Q: The target is bacterial ribosome-binding factor A: MLDYKRTDRIGALMQREISDILQRQIKDPRVGFCTVTHVEVSNDLRHAKVRVSIMGDENQRQNSMAGLKNAAGFIRREIGQRLSLRYTPEIRFIRDKSVDYILTVDKLLKEIETEYGKGARVKKLY
The starting binder is an antibody Fv: VH: EVQLQQFGAELVKPGASVKISCKASGYTFTSFFMDWVKQSHGKSLEWIGDIWVVVDSTVYNQKFKGKATLTVDKSSSTAYMELRSLTSEDTAIYYCARVQNMRKDHWGQGTSVTVSS VL: DIVMTQSPSSLSVSAGEKVTMSCKSSQSLLSPDKKNNFLAWYQQKPGQPPKLLISGASTRASGVPDRFTGSGSGTDFTLTISSVQAEDLAVYYCQNSRRSPYTFGAGTKLELK

Folding the sequences together gives this model.
Amino acid sequence: MLDYKRTDRIGALMQREISDILQRQIKDPRVGFCTVTHVEVSNDLRHAKVRVSIMGDENQRQNSMAGLKNAAGFIRREIGQRLSLRYTPEIRFIRDKSVDYILTVDKLLKEIETEYGKGARVKKLY
Amino acid sequence: EVQLQQFGAELVKPGASVKISCKASGYTFTSFFMDWVKQSHGKSLEWIGDIWVVVDSTVYNQKFKGKATLTVDKSSSTAYMELRSLTSEDTAIYYCARVQNMRKDHWGQGTSVTVSS
Amino acid sequence: DIVMTQSPSSLSVSAGEKVTMSCKSSQSLLSPDKKNNFLAWYQQKPGQPPKLLISGASTRASGVPDRFTGSGSGTDFTLTISSVQAEDLAVYYCQNSRRSPYTFGAGTKLELK
Repeated sequence: MLDYKRTDRIGALMQREISDILQRQIKDPRVGFCTVTHVEVSNDLRHAKVRVSIMGDENQRQNSMAGLKNAAGFIRREIGQRLSLRYTPEIRFIRDKSVDYILTVDKLLKEIETEYGKGARVKKLY
Repeated sequence: EVQLQQFGAELVKPGASVKISCKASGYTFTSFFMDWVKQSHGKSLEWIGDIWVVVDSTVYNQKFKGKATLTVDKSSSTAYMELRSLTSEDTAIYYCARVQNMRKDHWGQGTSVTVSS
Repeated sequence: DIVMTQSPSSLSVSAGEKVTMSCKSSQSLLSPDKKNNFLAWYQQKPGQPPKLLISGASTRASGVPDRFTGSGSGTDFTLTISSVQAEDLAVYYCQNSRRSPYTFGAGTKLELK
């Protein structure tokens, strides 16, 4: 019960921070317009599937996925520092054709904001 | 072509509020963050905060918490910033901006807010 | 917050001269993998919004001429204009792009004699 809610909260925080990193800190020219649609964190907190919607033709999408794969280590380390995680999940990017998870993230972020205020750290949620 | 349209001037009285708009076109509005930046006359730039448009989720510079409120209207592709309890220190130009992947940026032309009695 | 300190506050030079300006951050802007510095330079010409000039301390933004060079690492950064042109009259700002709040320096104003 608490473990699944905690993994959902960590996923939502990671989704926000990964989205910010993609907008501000990725210089690889292969990475085009991407939207992080969902982050699923494993129950042991060791792995995260990061679903992305990528704009463009198939060649542009393949280039973006290659660039994201190349950046996964950097993104993982940056997330660990931003959220002050003792154990930062390994990140794997998956292409996603759906936007349904965005509405779930909005709800979770508002719950985190209500309980802990804007900018709550994942460290506190452990 | 990416455009961020802001209107040029607002004259307001101390203690009042003002709501500034930034209408986006030429791109998918929900795919990006929108930043807001203050520039006092002849002075440096100050990052006010940003909004993750698709989720309507904001992060503020602590200095502007309680002063600025960032919102969006997705249906009109318009970002808003409301400034409340205006004082002379709020007299400035306010920009909206979109930055992509460290390679490109797009800025509105700014809205000049003048707070005078 | 990361404090960004720029010097000098203004420069006055003749066209064709080389200029350098400094930006120092109160905390390291180096990425966790030590490969990137998250420091941006903006150019603001009179009456215009800022425009991204350099990102990642040394990467020129789209359409920025080769005469603009960013360098430095960690906490000490430099913007160099190798041969100043008339259109380079502007204020130059550095910005922390590593951590929120994404703070700016006070700017260096470039004037031509």
Where do they meet?

A: H: and L: mark the antibody's heavy and light chains, numbered sequentially along each; residues without a prefix are the target's. The heavy loops cover the helix bearing Arg16, Gln23 and Arg24 and reach Phe33. The light loops span Gln25, Lys27 and the helix bearing Phe74, Arg77 and Glu78. Every structure and binding outcome here is computed, not measured.

Q: What happens to binding with H:valine 59 to threonine and L:arginine 98 to lysine?

A: It is predicted to go down, and no reliable pose emerges. H:Val59 rested against Arg16, while L:Arg98 paired with Glu78 and hydrogen-bonded to Gln25 and Gln81. Lysine keeps the charge but lacks arginine's broad bonding tip, which may matter, though threonine's added polarity could too.

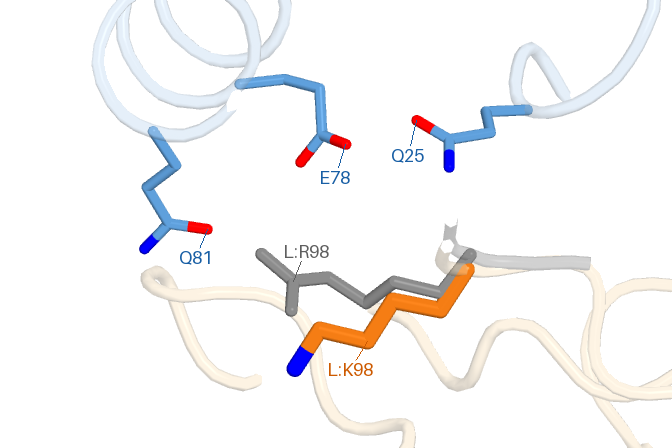
L:arginine 98 to lysine near Gln25, Glu78 and Gln81, with the old side chain gray, the new orange and target residues blue. Throughout, dashed lines are the polar contacts of just the one model drawn; the description keeps to bonds found in a majority of the models.

Q: Does H:valine 54 to leucine with L:aspartate 33 to glutamine retain, exceed or fall short of the running best's binding?

A: It is predicted to retain it. H:Leu54 just grazes Thr35 and Val36, where valine had no stable contact, and L:Gln33 settles against Phe74 and Arg77, which aspartate only brushed. Neither edit is kept.

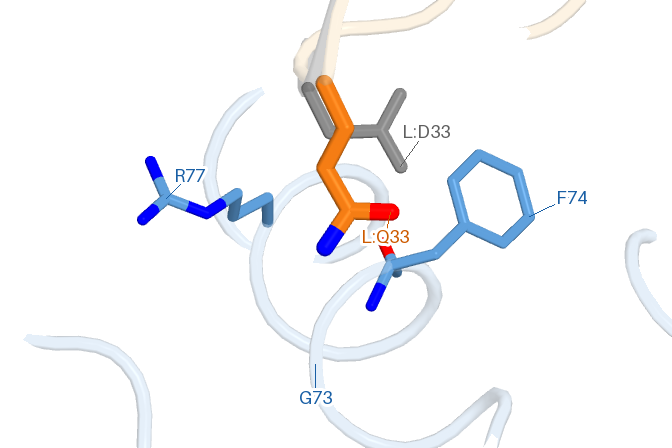
L:aspartate 33 to glutamine beside Phe74 and Arg77.

Q: True or false: H:valine 59 to aspartate with L:serine 31 to isoleucine would favor binding.

A: False; predicted binding falls sharply, with no dependable pose. Aspartate puts charge where valine lay against Arg16, and isoleucine may crowd the spot where L:Ser31 met Phe74. Either could be responsible.

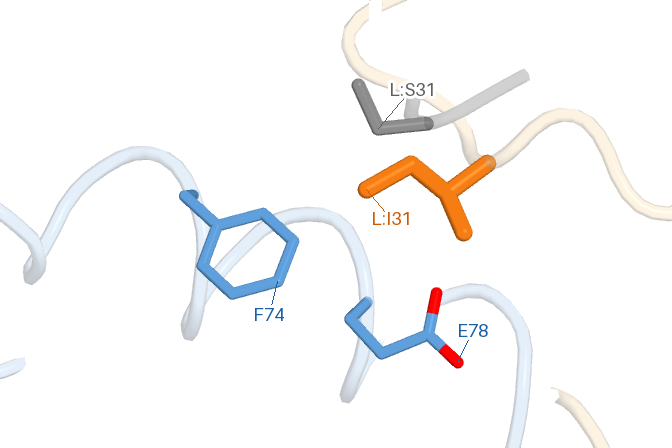
L:serine 31 to isoleucine near Phe74 and Glu78.

Q: Does H:serine 57 to aspartate with L:arginine 98 to serine favor or disfavor binding?

A: It strongly disfavors predicted binding, and the docking becomes uncertain. H:Ser57 hydrogen-bonded to Arg16, an arrangement aspartate may not reproduce despite its complementary charge. L:Ser98 lacks the length and charge for arginine's salt bridge to Glu78.

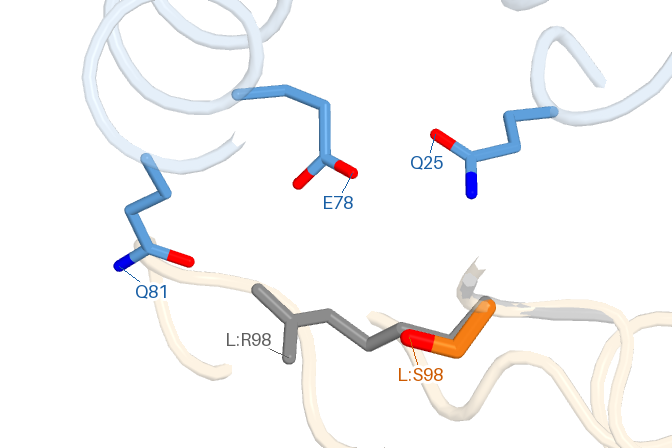
L:arginine 98 to serine, overlaid on the earlier pose, near Gln25, Glu78 and Gln81.

Q: Is L:serine 31 to aspartate with L:arginine 99 to aspartate an improvement on the running best?

A: No, it is a large predicted step backward, without a trustworthy pose. L:Ser31 touched Phe74, and L:Arg99 lay against Arg82 despite their like charges. Reversing that charge looks attractive, but both new acids would sit near Glu78 and may repel it.

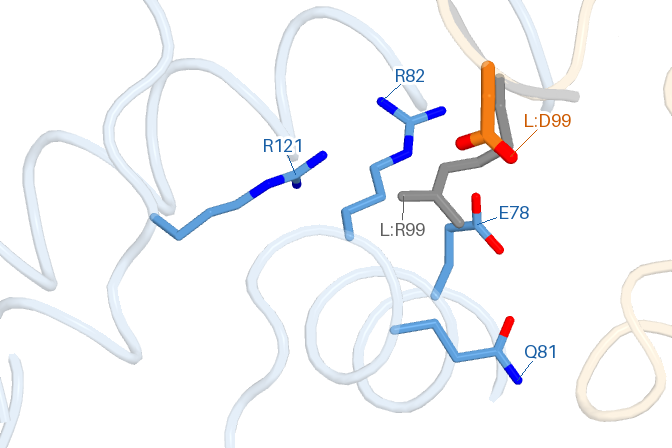
L:arginine 99 to aspartate, overlaid on the earlier pose, near Glu78, Gln81 and Arg82.

Q: If I introduce H:serine 31 to tyrosine and L:lysine 35 to glutamine, does binding go down?

A: No, it is predicted to go up, and both edits enter the running best. H:Tyr31 keeps serine's backbone hydrogen bond to Gln23, lays its ring against Cys34, Thr35, Ser53 and Met55, and hydrogen-bonds to Ser53. L:Gln35 skims Lys27, where lysine had no lasting contact, and L:Asp33 gains a salt bridge to Arg77. Covering the target's strands plausibly helps, though tyrosine's share is not isolated.

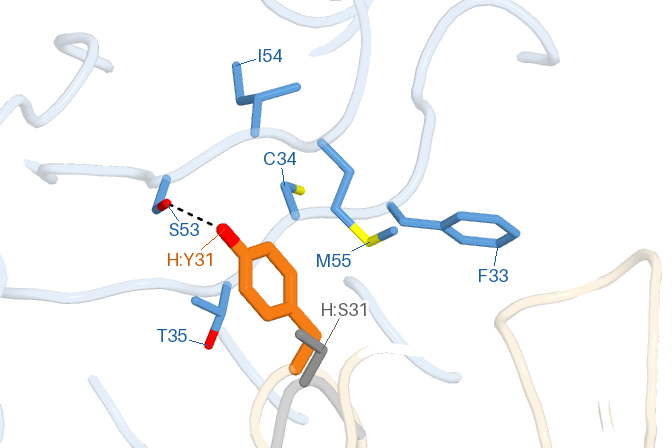
H:serine 31 to tyrosine beside Cys34, Thr35, Ser53 and Met55.

Q: What happens with H:phenylalanine 33 to methionine and L:phenylalanine 38 to histidine?

A: Binding likely goes down. H:Met33 still meets Ser19, Asp20 and Gln23 but loses the ring's contact with Arg16. L:His38 keeps Gln25 and Phe74 as neighbors, but is smaller and more polar. The hydrogen bonds from H:Ser57's side chain to Arg16 and from H:Tyr31 to Gln23 also disappear.

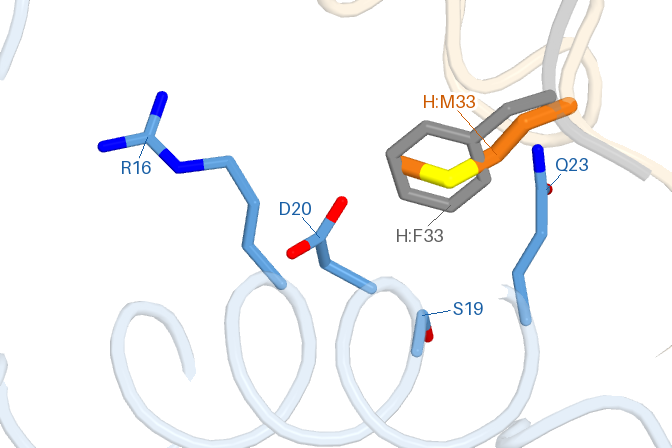
H:phenylalanine 33 to methionine beside Arg16, Ser19, Asp20 and Gln23.

Q: Does L:proline 32 to serine with L:serine 97 to lysine retain, exceed or fall short of the running best's binding?

A: It is predicted to exceed it, so both carry forward. L:Ser32 keeps proline's contacts with Arg77 and Gln81 and adds backbone and side-chain hydrogen bonds to Glu78. Proline has neither a backbone NH nor a hydroxyl to offer. L:Lys97 preserves the backbone bond to Gln25 but brings positive charge near Arg24, so its own value is unclear.

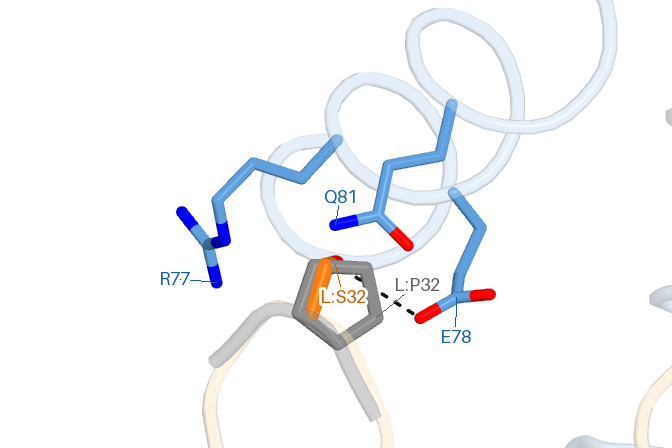
L:proline 32 to serine near Arg77, Glu78 and Gln81, with the old binder overlaid on the new pose.

Q: True or false: H:arginine 98 to phenylalanine with H:glutamine 100 to serine would favor binding.

A: False; it is expected to disfavor binding. H:Arg98 had no persistent target contact, phenylalanine only brushes Gln23, and H:Ser100 meets the target's Phe33 as glutamine did. Gln23 trades its backbone partner H:Tyr31 for H:Phe33 and H:Val99. These contacts do not clearly explain the drop.

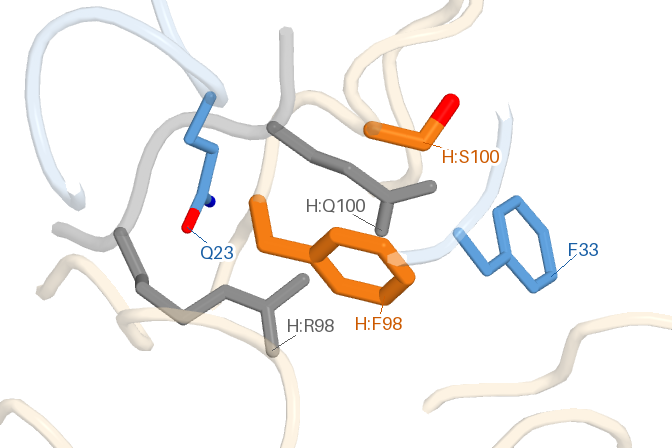
H:glutamine 100 to serine and H:arginine 98 to phenylalanine near the target's Gln23 and Phe33.

Q: Does H:serine 57 to glutamate with L:aspartate 33 to leucine favor or disfavor binding?

A: It heavily disfavors predicted binding. H:Glu57 loses serine's hydrogen bond to Arg16 and finds no stable partner, so an acid near an arginine need not pair with it. L:Leu33 merely leans on Arg77 instead of forming a salt bridge. Glutamine was tolerated there before that bridge appeared, which casts some suspicion on H:Glu57.

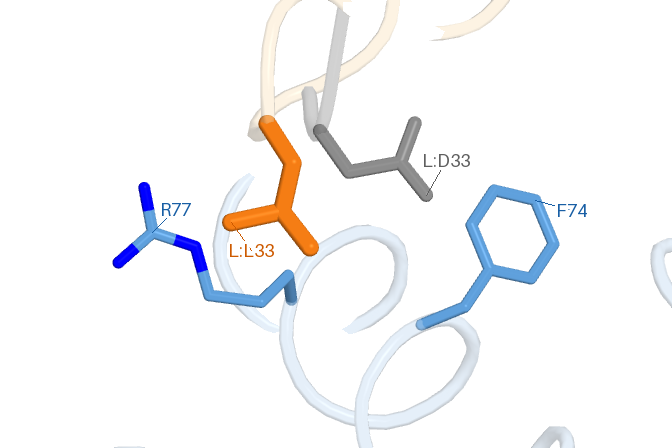
L:aspartate 33 to leucine beside Phe74 and Arg77.

Q: Is H:aspartate 35 to serine with L:phenylalanine 38 to methionine an improvement?

A: No, the prediction is much worse. The salt bridge from H:Asp35 to Arg24 becomes a hydrogen bond, probably a poorer match for that charge. L:Met38 still touches Gln25 and Phe74, but without a flat ring. H:Phe33 also slips off Arg16.

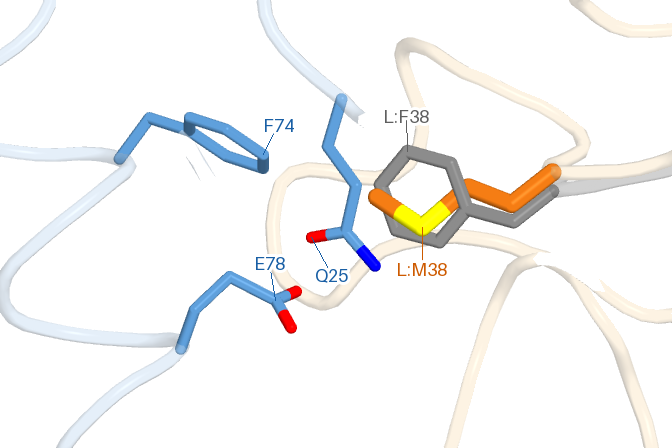
L:phenylalanine 38 to methionine near Gln25, Phe74 and Glu78.

Q: If I introduce H:tryptophan 52 to leucine and L:arginine 98 to threonine, does binding go down?

A: Yes, predicted binding drops and the binder shifts position. Tryptophan spanned Gln15, Arg16 and Ser19; the smaller leucine holds only Arg16. L:Thr98 gives up arginine's bonds to Gln25, Glu78 and Gln81, just skimming Gln25 and Arg82. Both chains seem to lose an anchor.

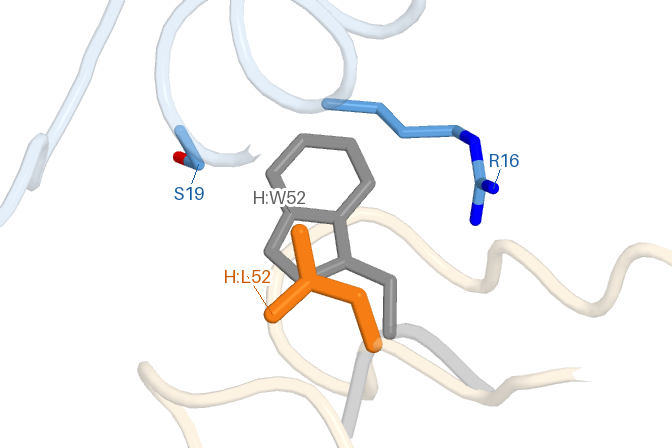
H:tryptophan 52 to leucine near Arg16 and Ser19, with the old binder overlaid on the new pose.

Q: What happens with H:aspartate 35 to asparagine and L:asparagine 36 to serine?

A: Binding likely declines. H:Asn35 has aspartate's shape but no charge, and hydrogen-bonds to Arg24 in place of the salt bridge. L:Ser36 scarcely reaches Lys27, losing asparagine's hydrogen bond and close fit. H:Ser57 and H:Val59 also loosen their hold on Arg16.

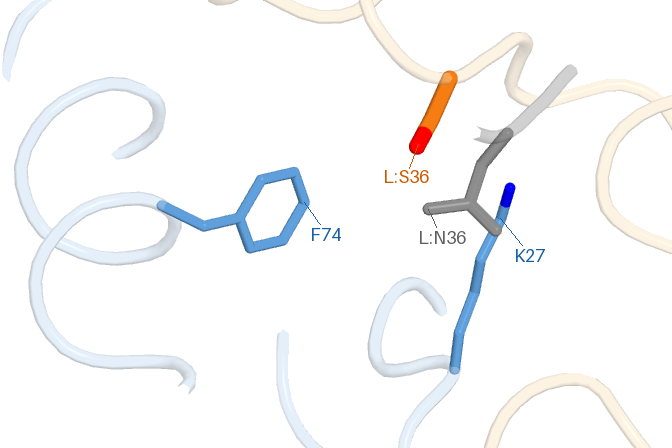
L:asparagine 36 to serine near Lys27 and Phe74.

Q: Does H:phenylalanine 32 to aspartate with L:phenylalanine 38 to histidine retain, exceed or fall short of the running best's binding?

A: It is predicted to fall far short, with no convincing pose. H:Phe32 sat against the target's Phe33, and L:Phe38 against Gln25 and Phe74. Making both polar probably spoils those aromatic contacts. The earlier L:His38 variant kept a pose, which hints at the aspartate, though its other edits differed.

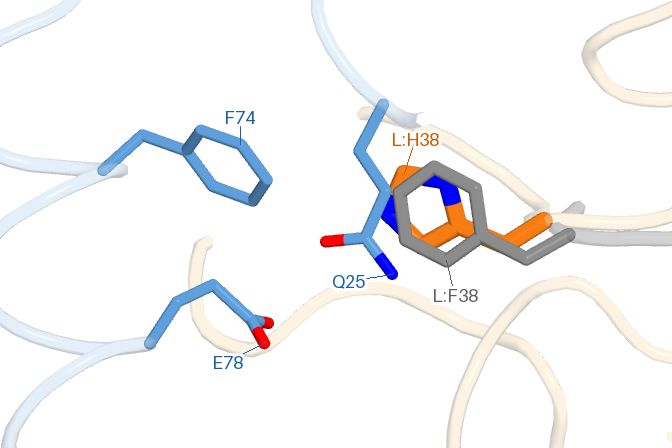
L:phenylalanine 38 to histidine near Gln25, Phe74 and Glu78.

Q: True or false: H:valine 55 to histidine with L:asparagine 36 to threonine would favor binding.

A: True, in the prediction, and both are kept. Valine had no regular contact, whereas H:His55 hydrogen-bonds to the backbone of Val36 and rests on Thr37. L:Thr36 preserves the hydrogen bond to Lys27 that serine lost. H:Trp52 also reaches Val36, and H:Phe33 gains a backbone bond to Gln23. A firmer hold on the strand may explain the gain.

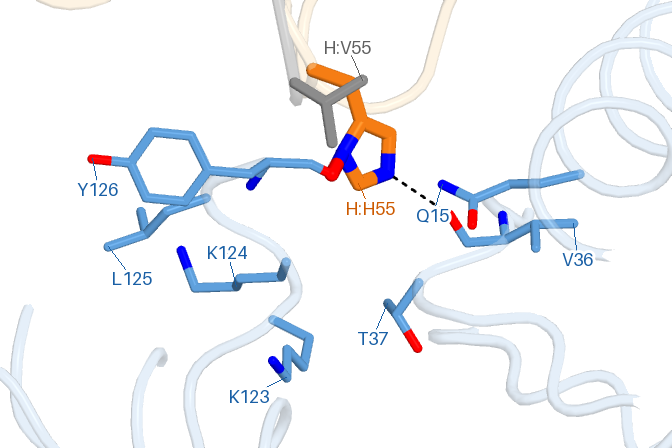
H:valine 55 to histidine near Gln15, Val36 and Thr37.

Q: Which design comes out best overall?

A: This latest one, predicted with a confident interface to bind far better than the start. It carries H:Tyr31, H:His55, L:Ser32, L:Gln35, L:Thr36 and L:Lys97.
Its sequence: VH: EVQLQQFGAELVKPGASVKISCKASGYTFTYFFMDWVKQSHGKSLEWIGDIWVVHDSTVYNQKFKGKATLTVDKSSSTAYMELRSLTSEDTAIYYCARVQNMRKDHWGQGTSVTVSS VL: DIVMTQSPSSLSVSAGEKVTMSCKSSQSLLSSDKQTNFLAWYQQKPGQPPKLLISGASTRASGVPDRFTGSGSGTDFTLTISSVQAEDLAVYYCQNKRRSPYTFGAGTKLELK

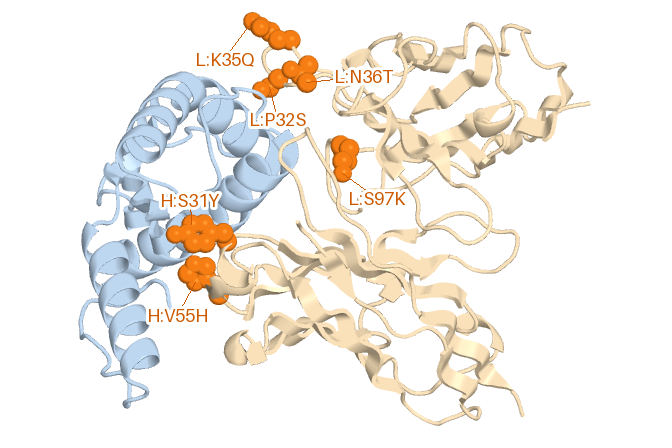
The final complex, target pale blue and binder pale orange, with side chains that differ from the start as orange spheres.

Q: What does this target want from a binder?

A: Edits came in pairs, so each position's role is inferred. Along the Arg16 helix, the predictions favor aromatic H:Phe33 and H:Trp52, small polar H:Ser57, nonpolar H:Val59, and an acid at H:Asp35 facing Arg24. H:Asp50 also pairs with both arginines but is never varied. On the neighboring strands, they favor rings that can hydrogen-bond, as in H:Tyr31 and H:His55.

The target's Phe33 and Phe74 appear to prefer phenylalanine partners, H:Phe32 and L:Phe38. Glu78 suits the donors of L:Ser32 and the long, positive L:Arg98, and Lys27 suits a hydrogen-bonding partner such as L:Thr36.

The predictions argue against replacing L:Arg98, neutralizing H:Asp35, giving up the interface phenylalanines or tryptophan, and adding acids near Glu78 or at H:57 and H:59, however inviting the nearby arginines look.